# An antibody Fv against a SpoVT-AbrB domain-containing protein

The binder covered a largely polar, lysine-rich surface of strands and loops on a SpoVT-AbrB domain-containing protein from Bacillaceae. Every structure and binding effect described here was predicted by computation, and none was measured.

Target sequence: MWEKYKCKDFSKTGNVTLPNQWRKQFGLVPGRQAEICYDEEAIVIKKPEQNSTNNKRYISEKGAIHIPKEIRDISGIQPHQEFCLFVDEQDKCFILKVV

Starting Fv: VH: EVQLQESGPSLVKPSQTLSLTCSVTGDSVDEYDWSWIRKFPGNKLEYMGYIDIIGETYYHPSLKSRISITRDTSKNQHYLQLSSVTTEDTATYYCANGSLAYWGEGTLVTVSA VL: DIVLTQSPATLSVTPGDSVSLSCRASQSVSNNLHWYQQKSHESPRLLIKYISKSVSGIPSRFSGSGSGTDFTLSINSVETEDFGMYFCQQLLTDPETFGGGTKLEIK

Predicted starting complex, target first:
Amino acid sequence: MWEKYKCKDFSKTGNVTLPNQWRKQFGLVPGRQAEICYDEEAIVIKKPEQNSTNNKRYISEKGAIHIPKEIRDISGIQPHQEFCLFVDEQDKCFILKVV
Amino acid sequence: EVQLQESGPSLVKPSQTLSLTCSVTGDSVDEYDWSWIRKFPGNKLEYMGYIDIIGETYYHPSLKSRISITRDTSKNQHYLQLSSVTTEDTATYYCANGSLAYWGEGTLVTVSA
Amino acid sequence: DIVLTQSPATLSVTPGDSVSLSCRASQSVSNNLHWYQQKSHESPRLLIKYISKSVSGIPSRFSGSGSGTDFTLSINSVETEDFGMYFCQQLLTDPETFGGGTKLEIK
């Protein structure tokens, strides 16, 4: 079940700050990699699965993650476009949906 | 609700540096890209530049040699500096978020000897 | 830079009239076109985002349409509070640019 966290504008440089409250629980803390994919009309950010070939990016010291251009192109998300961030505590992932 | 307020001097002499502060309430300054826009006499708007959520900047090419946009997350503020001003820099200056959905009230800056 | 040309420069109307304001881009801006209202002594206010998407708190008499390079802001039954400046803005290509504005004034 997805819980809406916040709707905000997509950064012009393709970065998204992950909500601090769940980072440790999801294994998505600064210095670790996150796996980013596009699934069911949403961008999914989660702990990397072993042997996955999906895009992976390091989480910055500020808790931000860069959304790869490939994923931005597929999702159609554009700079400053409004999106909503959801938290899935059961699956331990963050979800971005374009509004 | 995000709210923005500009502050700084209303009168600046030619060749000096214009320095403005944007104070942010209602959310953290590191959650948004932040933009500066100015409105000249005659109602012309100019997008000056932005600082993004990770601190990287973009500046309008015509201002690139004179402009600096910075932020201070501990004070929840972001700043505009414009050096070597002339009377042509007289304008109302606005801070805004990156999508321009939230605007400050604007501050008129007059450059005059 | 992408040039946005707004027409007319000034539009004089009587309250109750319906009007259309034009914004034309020098090259395609896809759906990255917003409309702003600025009344005297106020900051710009976002009216319409992404060509036609509504903004919370904006009266339904404001609507947007268009595609690519030609865009229109429509005001259905102008009210006295609607007089002021209207700007279009593109945010696809840096630098982000604004149109020159249309002044909506009472006839």

Residues were numbered sequentially along each chain, without an antibody numbering scheme. Each variant was compared with the parent sequence, meaning the best design up to that point.

## 1. Heavy-chain Y50W and light-chain D94Y

Both swaps involved target K12, which heavy-chain Y50 packed against and light-chain D94 held in a salt bridge. The variant ranked far lower and yielded no reliable pose. Lost charge pairing or the larger indole could have been responsible.

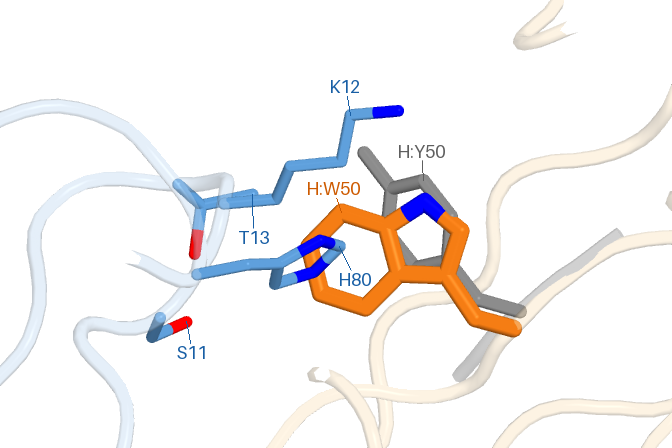
Heavy-chain Y50W near target S11, K12, T13 and H80, with the old side chain gray, the new one orange and target residues blue. The close-ups each come from a single predicted structure, whose polar contacts are dashed; the description keeps to bonds found in a majority of the models.

## 2. Heavy-chain E31G

E31, in CDR-H1, formed a salt bridge with target K8. The calculation strongly disfavored glycine here, and the complex could not be modelled with confidence. Removing the carboxylate and loosening the backbone probably cost the loop an anchor.

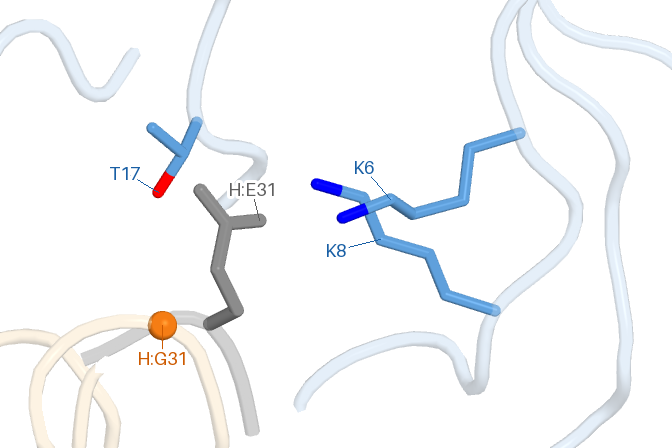
Heavy-chain E31G beside target K6, K8 and T17.

## 3. Heavy-chain S99D with light-chain N31K and L92F

Heavy-chain S99, in CDR-H3, hydrogen-bonded to target D9 and packed against D9 and H80. Light-chain N31 grazed target Q78, while L92 had no stable contact. Together the swaps were predicted to weaken binding greatly, leaving the pose uncertain. An aspartate facing target D9 suggested repulsion, although no swap was isolated.

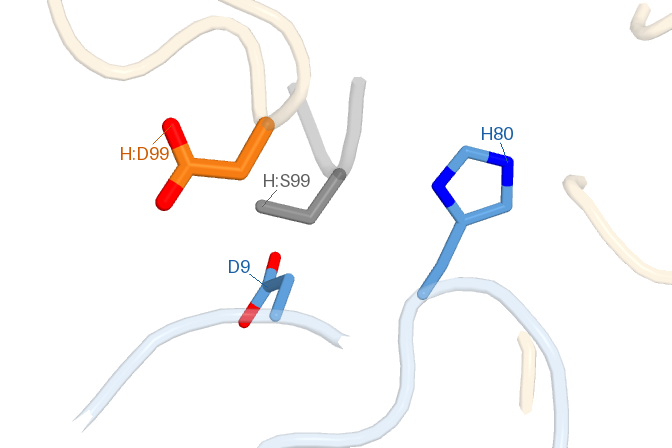
Heavy-chain S99D with target D9 and H80.

## 4. Heavy-chain D33L and S99G

D33, in CDR-H1, lay against target S11 and hydrogen-bonded to it and to the K12 backbone, while S99 bonded to target D9. This pair scored far below the parent sequence, with no dependable pose. Neither new residue offered side-chain hydrogen bonds, a plausible drawback on this polar surface.

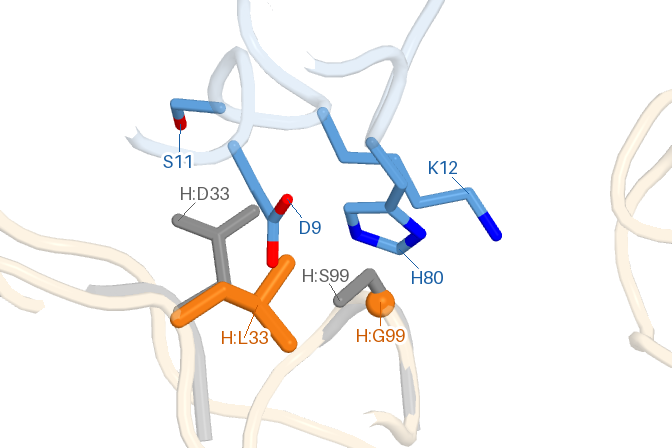
Heavy-chain D33L and S99G among target D9, S11, K12 and H80.

## 5. Heavy-chain D33R and light-chain S30E

The charge of heavy-chain D33, beside target S11 and K12, was reversed, and an acid replaced light-chain S30, which had no lasting contact. The modelled interface deteriorated sharply. Without a trustworthy pose, the loss could not be assigned to either swap.

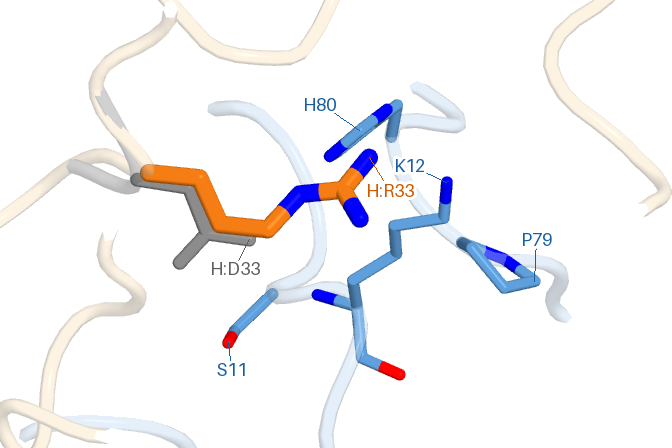
Heavy-chain D33R near target S11, K12, P79 and H80.

## 6. Light-chain L91F

L91, in CDR-L3, packed against target H80. Phenylalanine was favored by the calculation and entered the parent sequence. It kept the same partner, and its flat ring probably fitted the imidazole better than the branched leucine had.

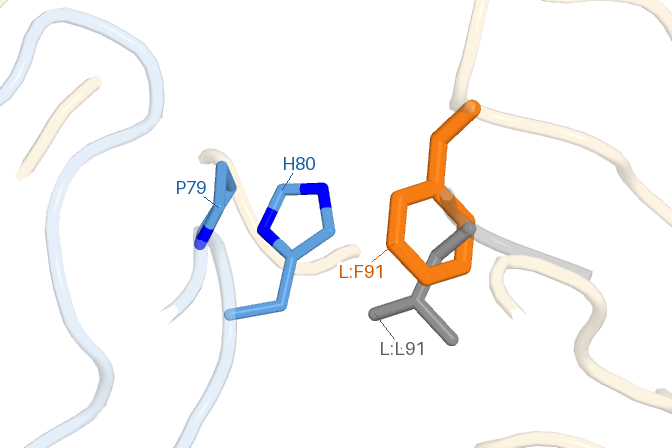
Light-chain L91F beside target P79 and H80.

## 7. Heavy-chain S99T with light-chain N32Q and Y50D

Heavy-chain S99 contacted target D9 and H80, and light-chain N32 brushed target Q78. Light-chain Y50, in CDR-L2, bonded to the backbone of target P79 and rested on Q81. The combination ranked much lower and lacked a convincing pose. Threonine retained a hydroxyl, but its extra methyl may have crowded the site, or the tyrosine's contacts may have been missed.

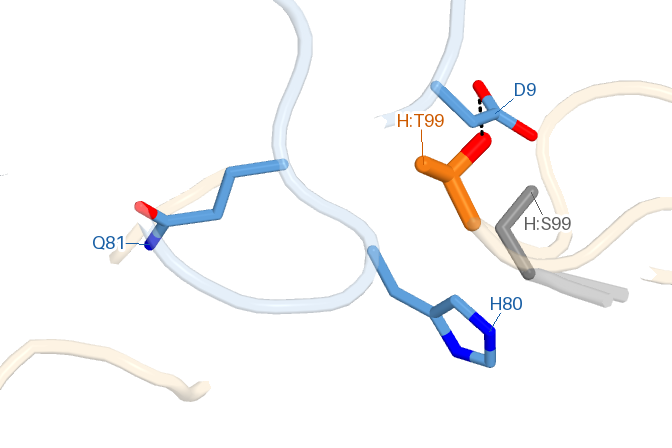
Heavy-chain S99T with target D9, H80 and Q81.

## 8. Heavy-chain E31H

In the current parent sequence, E31 formed salt bridges with target K6 and K8 and packed on T17. Histidine was predicted to weaken binding severely, and no pose was secure. Since glycine had fared similarly, the position appeared to need negative charge more than mere bulk.

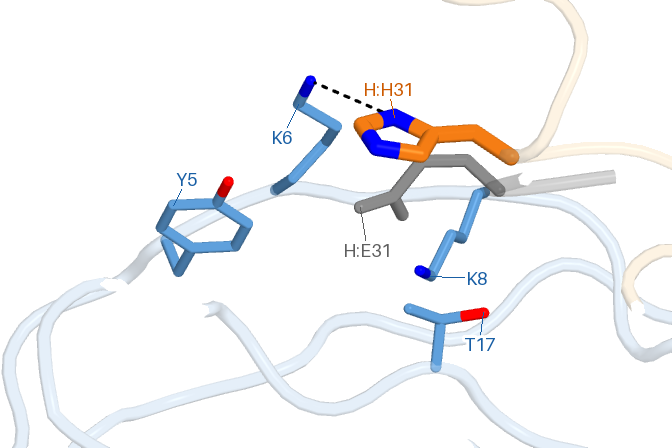
Heavy-chain E31H among target Y5, K6, K8 and T17.

## 9. Heavy-chain Y32D, I53L and A101K

Y32 packed on target K8, I53 lay against target S11 and N15, and A101 scarcely reached target D9. The modelled interface improved, and all three swaps were carried forward. L53 now packed on target N15 and V16, while D32 only skimmed target K8 and D9, and K101 skimmed D9. Heavy-chain D27 gained a salt bridge with target K8. Better charge pairing or repacking could explain the gain, but no swap could be credited individually.

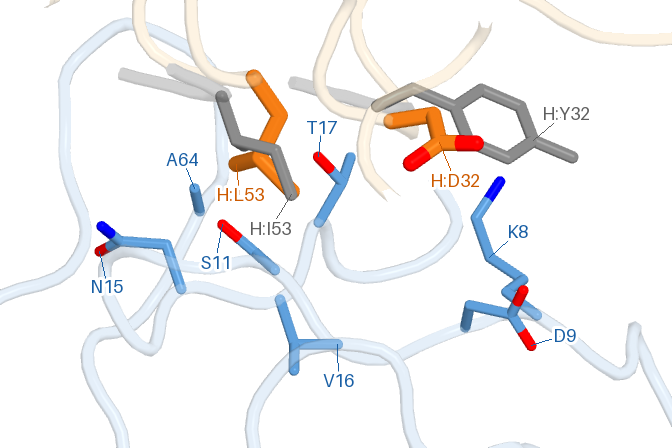
Heavy-chain I53L and Y32D near target K8, D9, S11, N15, V16 and T17.

## 10. Light-chain L92K

L92, in CDR-L3, made no persistent contact with the target. The variant scored about level with the parent sequence, which was retained. Lysine likewise found no partner, which probably explained the indifference.

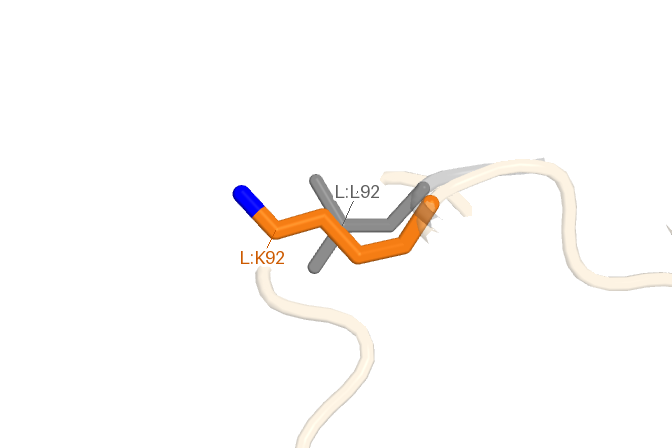
Light-chain L92K, with no target residue close enough to be drawn.

## 11. Heavy-chain D33R and light-chain V55M

Heavy-chain D33 still bonded to target S11 and the K12 backbone, whereas light-chain V55 had no regular contact. Predicted binding strengthened, and both swaps joined the parent sequence. R33 kept the bond to target S11 and packed along K12 despite their like charges, while M55 remained off the interface.

Heavy-chain E31 gained packing on target Y5, heavy-chain D52 a hydrogen bond to target N15, and heavy-chain I54 packing on target S60. Hydrogen bonds from the heavy-chain G98 backbone to target H80 and from light-chain N31 to target Q78 were lost. The Fv seemed to have settled differently. Given variant 5, the effect of D33R apparently depended on its companion swap or the intervening changes.

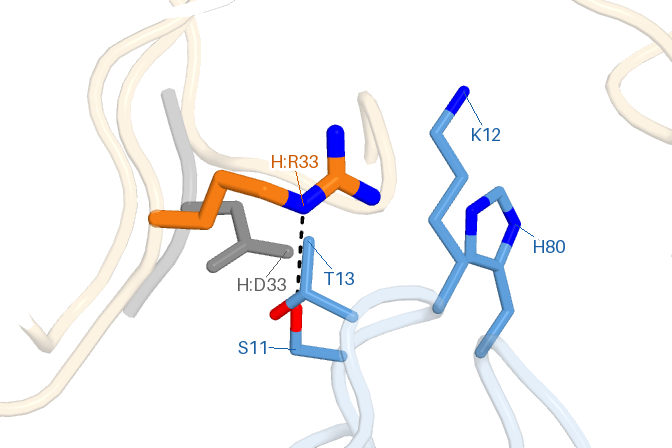
Heavy-chain D33R beside target S11, K12, T13 and H80.

## 12. Heavy-chain D52G and S99E

D52, in CDR-H2, hydrogen-bonded to target T13 and N15, and S99 to target D9. The calculation heavily disfavored the pair and settled on no firm pose. Glycine removed a bonding side chain, while glutamate probably brought like charge toward target D9. Either might have sufficed.

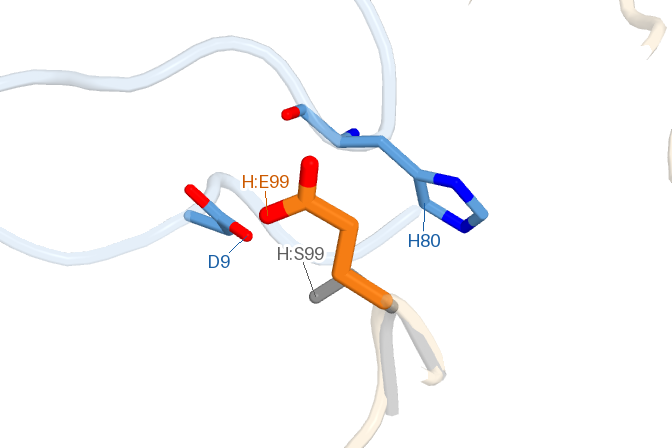
Heavy-chain S99E with target D9 and H80.

## 13. Light-chain E96S

E96, in CDR-L3, shared target K12 with light-chain D94, each forming a salt bridge. Serine ranked far lower, and the binding mode became uncertain. A short, neutral side chain evidently could not replace the acid, even with D94 present.

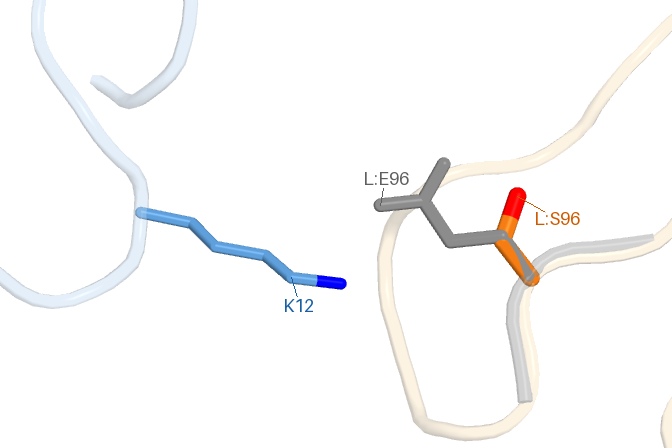
Light-chain E96S beside target K12.

## 14. Heavy-chain S99N

S99, lodged against target D9 and H80, was this time swapped alone. Asparagine scored far below serine and gave no credible pose. Because the amide was neutral and could still donate hydrogen bonds, size or geometry seemed the likelier problem. This fitted the other variants here, in which larger residues may have lacked room and glycine lacked the hydroxyl.

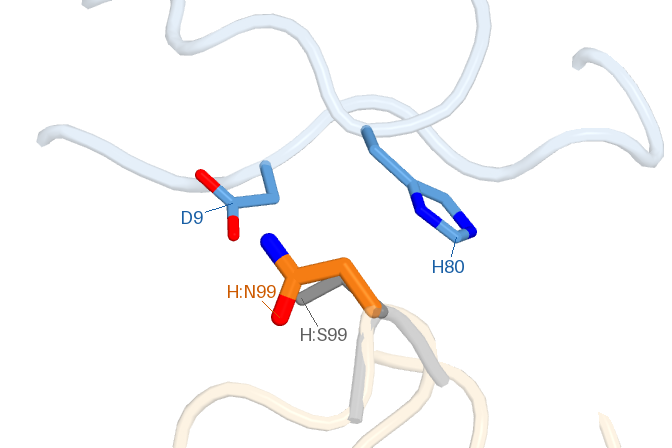
Heavy-chain S99N with target D9 and H80.

## 15. Heavy-chain Y50E and D52E

Y50 packed on target K12 and T13, next to the bonds from D52 to target T13 and N15. A large deterioration of the modelled interface followed, with no well-defined pose. Extra acid near target K12 apparently did not compensate for losing the ring, lengthening residue 52, or both.

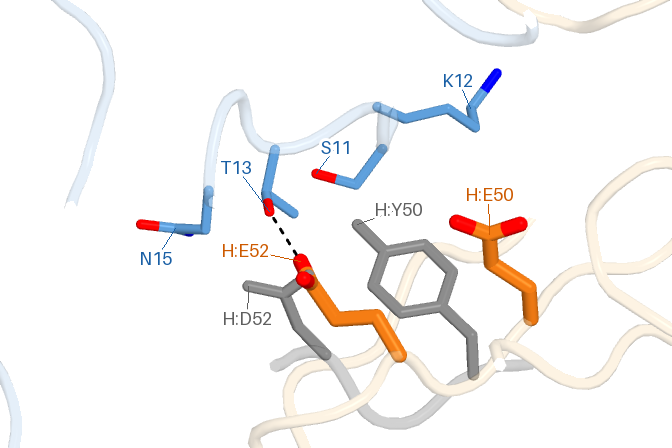
Heavy-chain D52E and Y50E near target S11, K12, T13 and N15.

## 16. Heavy-chain I54L

I54, in CDR-H2, packed against target N15 and S60. Its isomer leucine ranked lower. L54 kept target N15 but lost S60, and hydrogen bonds from heavy-chain D52 to target T13 and N15 and from heavy-chain T73 to target K62 disappeared. The β-branched shape of isoleucine probably helped seat the loop.

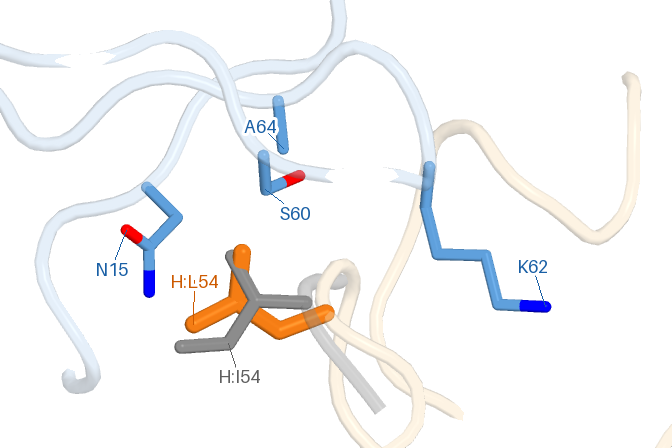
Heavy-chain I54L among target N15, S60, K62 and A64.

## 17. Heavy-chain I54L and light-chain F91D

The swap of heavy-chain I54, against target N15 and S60, was repeated alongside one at light-chain F91, which packed on target H80. Predicted binding weakened drastically, and no reliable pose remained. I54L alone had cost less, so the further loss pointed to replacing the aromatic ring with a small acid.

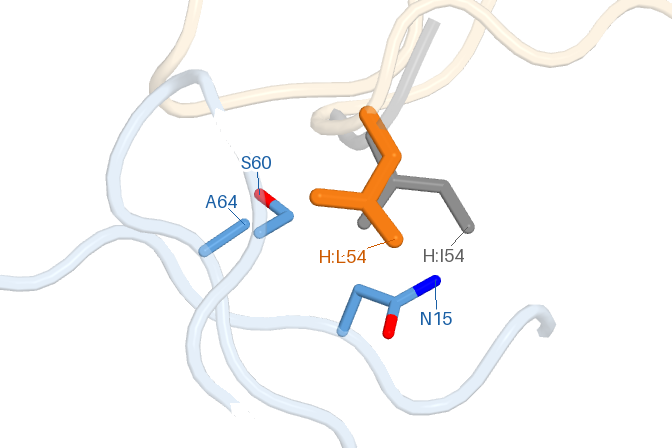
Heavy-chain I54L near target N15, S60 and A64.

## 18. Heavy-chain D30E, R33K and D52E

D30 bonded through its backbone to target T17 and packed on K62. R33 engaged target S11 and K12, and D52 engaged target T13 and N15. The variant was strongly disfavored, and its pose was unresolved. Every charge had been conserved, suggesting that reach and hydrogen-bond geometry mattered at one or more of these positions.

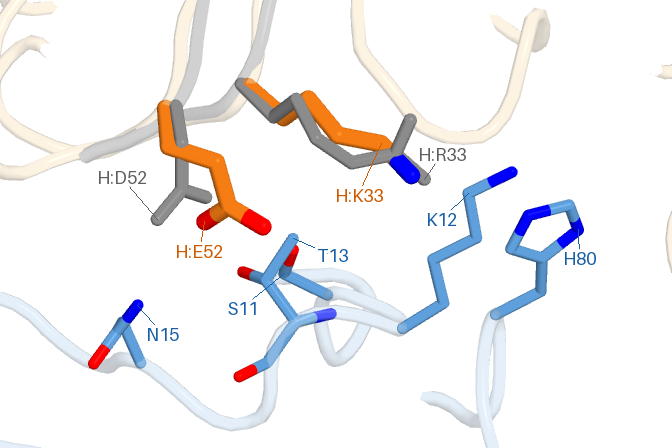
Heavy-chain D52E and R33K among target S11, K12, T13, N15 and H80.

## The final design and the preferences of the target

Variant 11 was the best overall and ranked far above the start, with a confidently predicted interface. It carried heavy-chain Y32D, D33R, I53L and A101K and light-chain V55M and L91F.

Final Fv: VH: EVQLQESGPSLVKPSQTLSLTCSVTGDSVDEDRWSWIRKFPGNKLEYMGYIDLIGETYYHPSLKSRISITRDTSKNQHYLQLSSVTTEDTATYYCANGSLKYWGEGTLVTVSA VL: DIVLTQSPATLSVTPGDSVSLSCRASQSVSNNLHWYQQKSHESPRLLIKYISKSMSGIPSRFSGSGSGTDFTLSINSVETEDFGMYFCQQFLTDPETFGGGTKLEIK

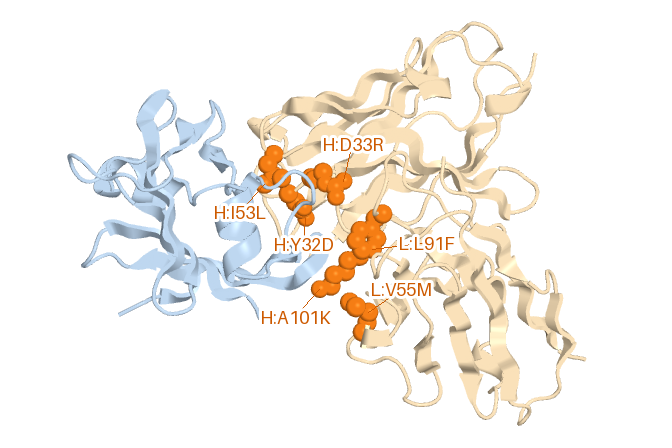
The final complex, with the target pale blue, the binder pale orange and side chains that differ from the start as orange spheres.

The predictions favored acids facing the target's lysines: heavy-chain E31, accompanied by D27, at target K6 and K8, and light-chain E96, accompanied by D94, at target K12. Target H80 was best served by an aromatic ring at light-chain 91, and target D9 by a small serine at heavy-chain 99. Along target K12, T13, N15 and S60, the preferred arrangement retained heavy-chain Y50, the short acid D52 and the β-branched I54, although only the last was tested alone. Arginine at heavy-chain 33 suited target S11 and K12 only in context.

The calculations argued against neutralizing heavy-chain E31 or light-chain E96, enlarging heavy-chain S99, or placing an acid at light-chain 91. Even conservative swaps in CDR-H2 could weaken predicted binding, so side-chain shape needed as much care as charge.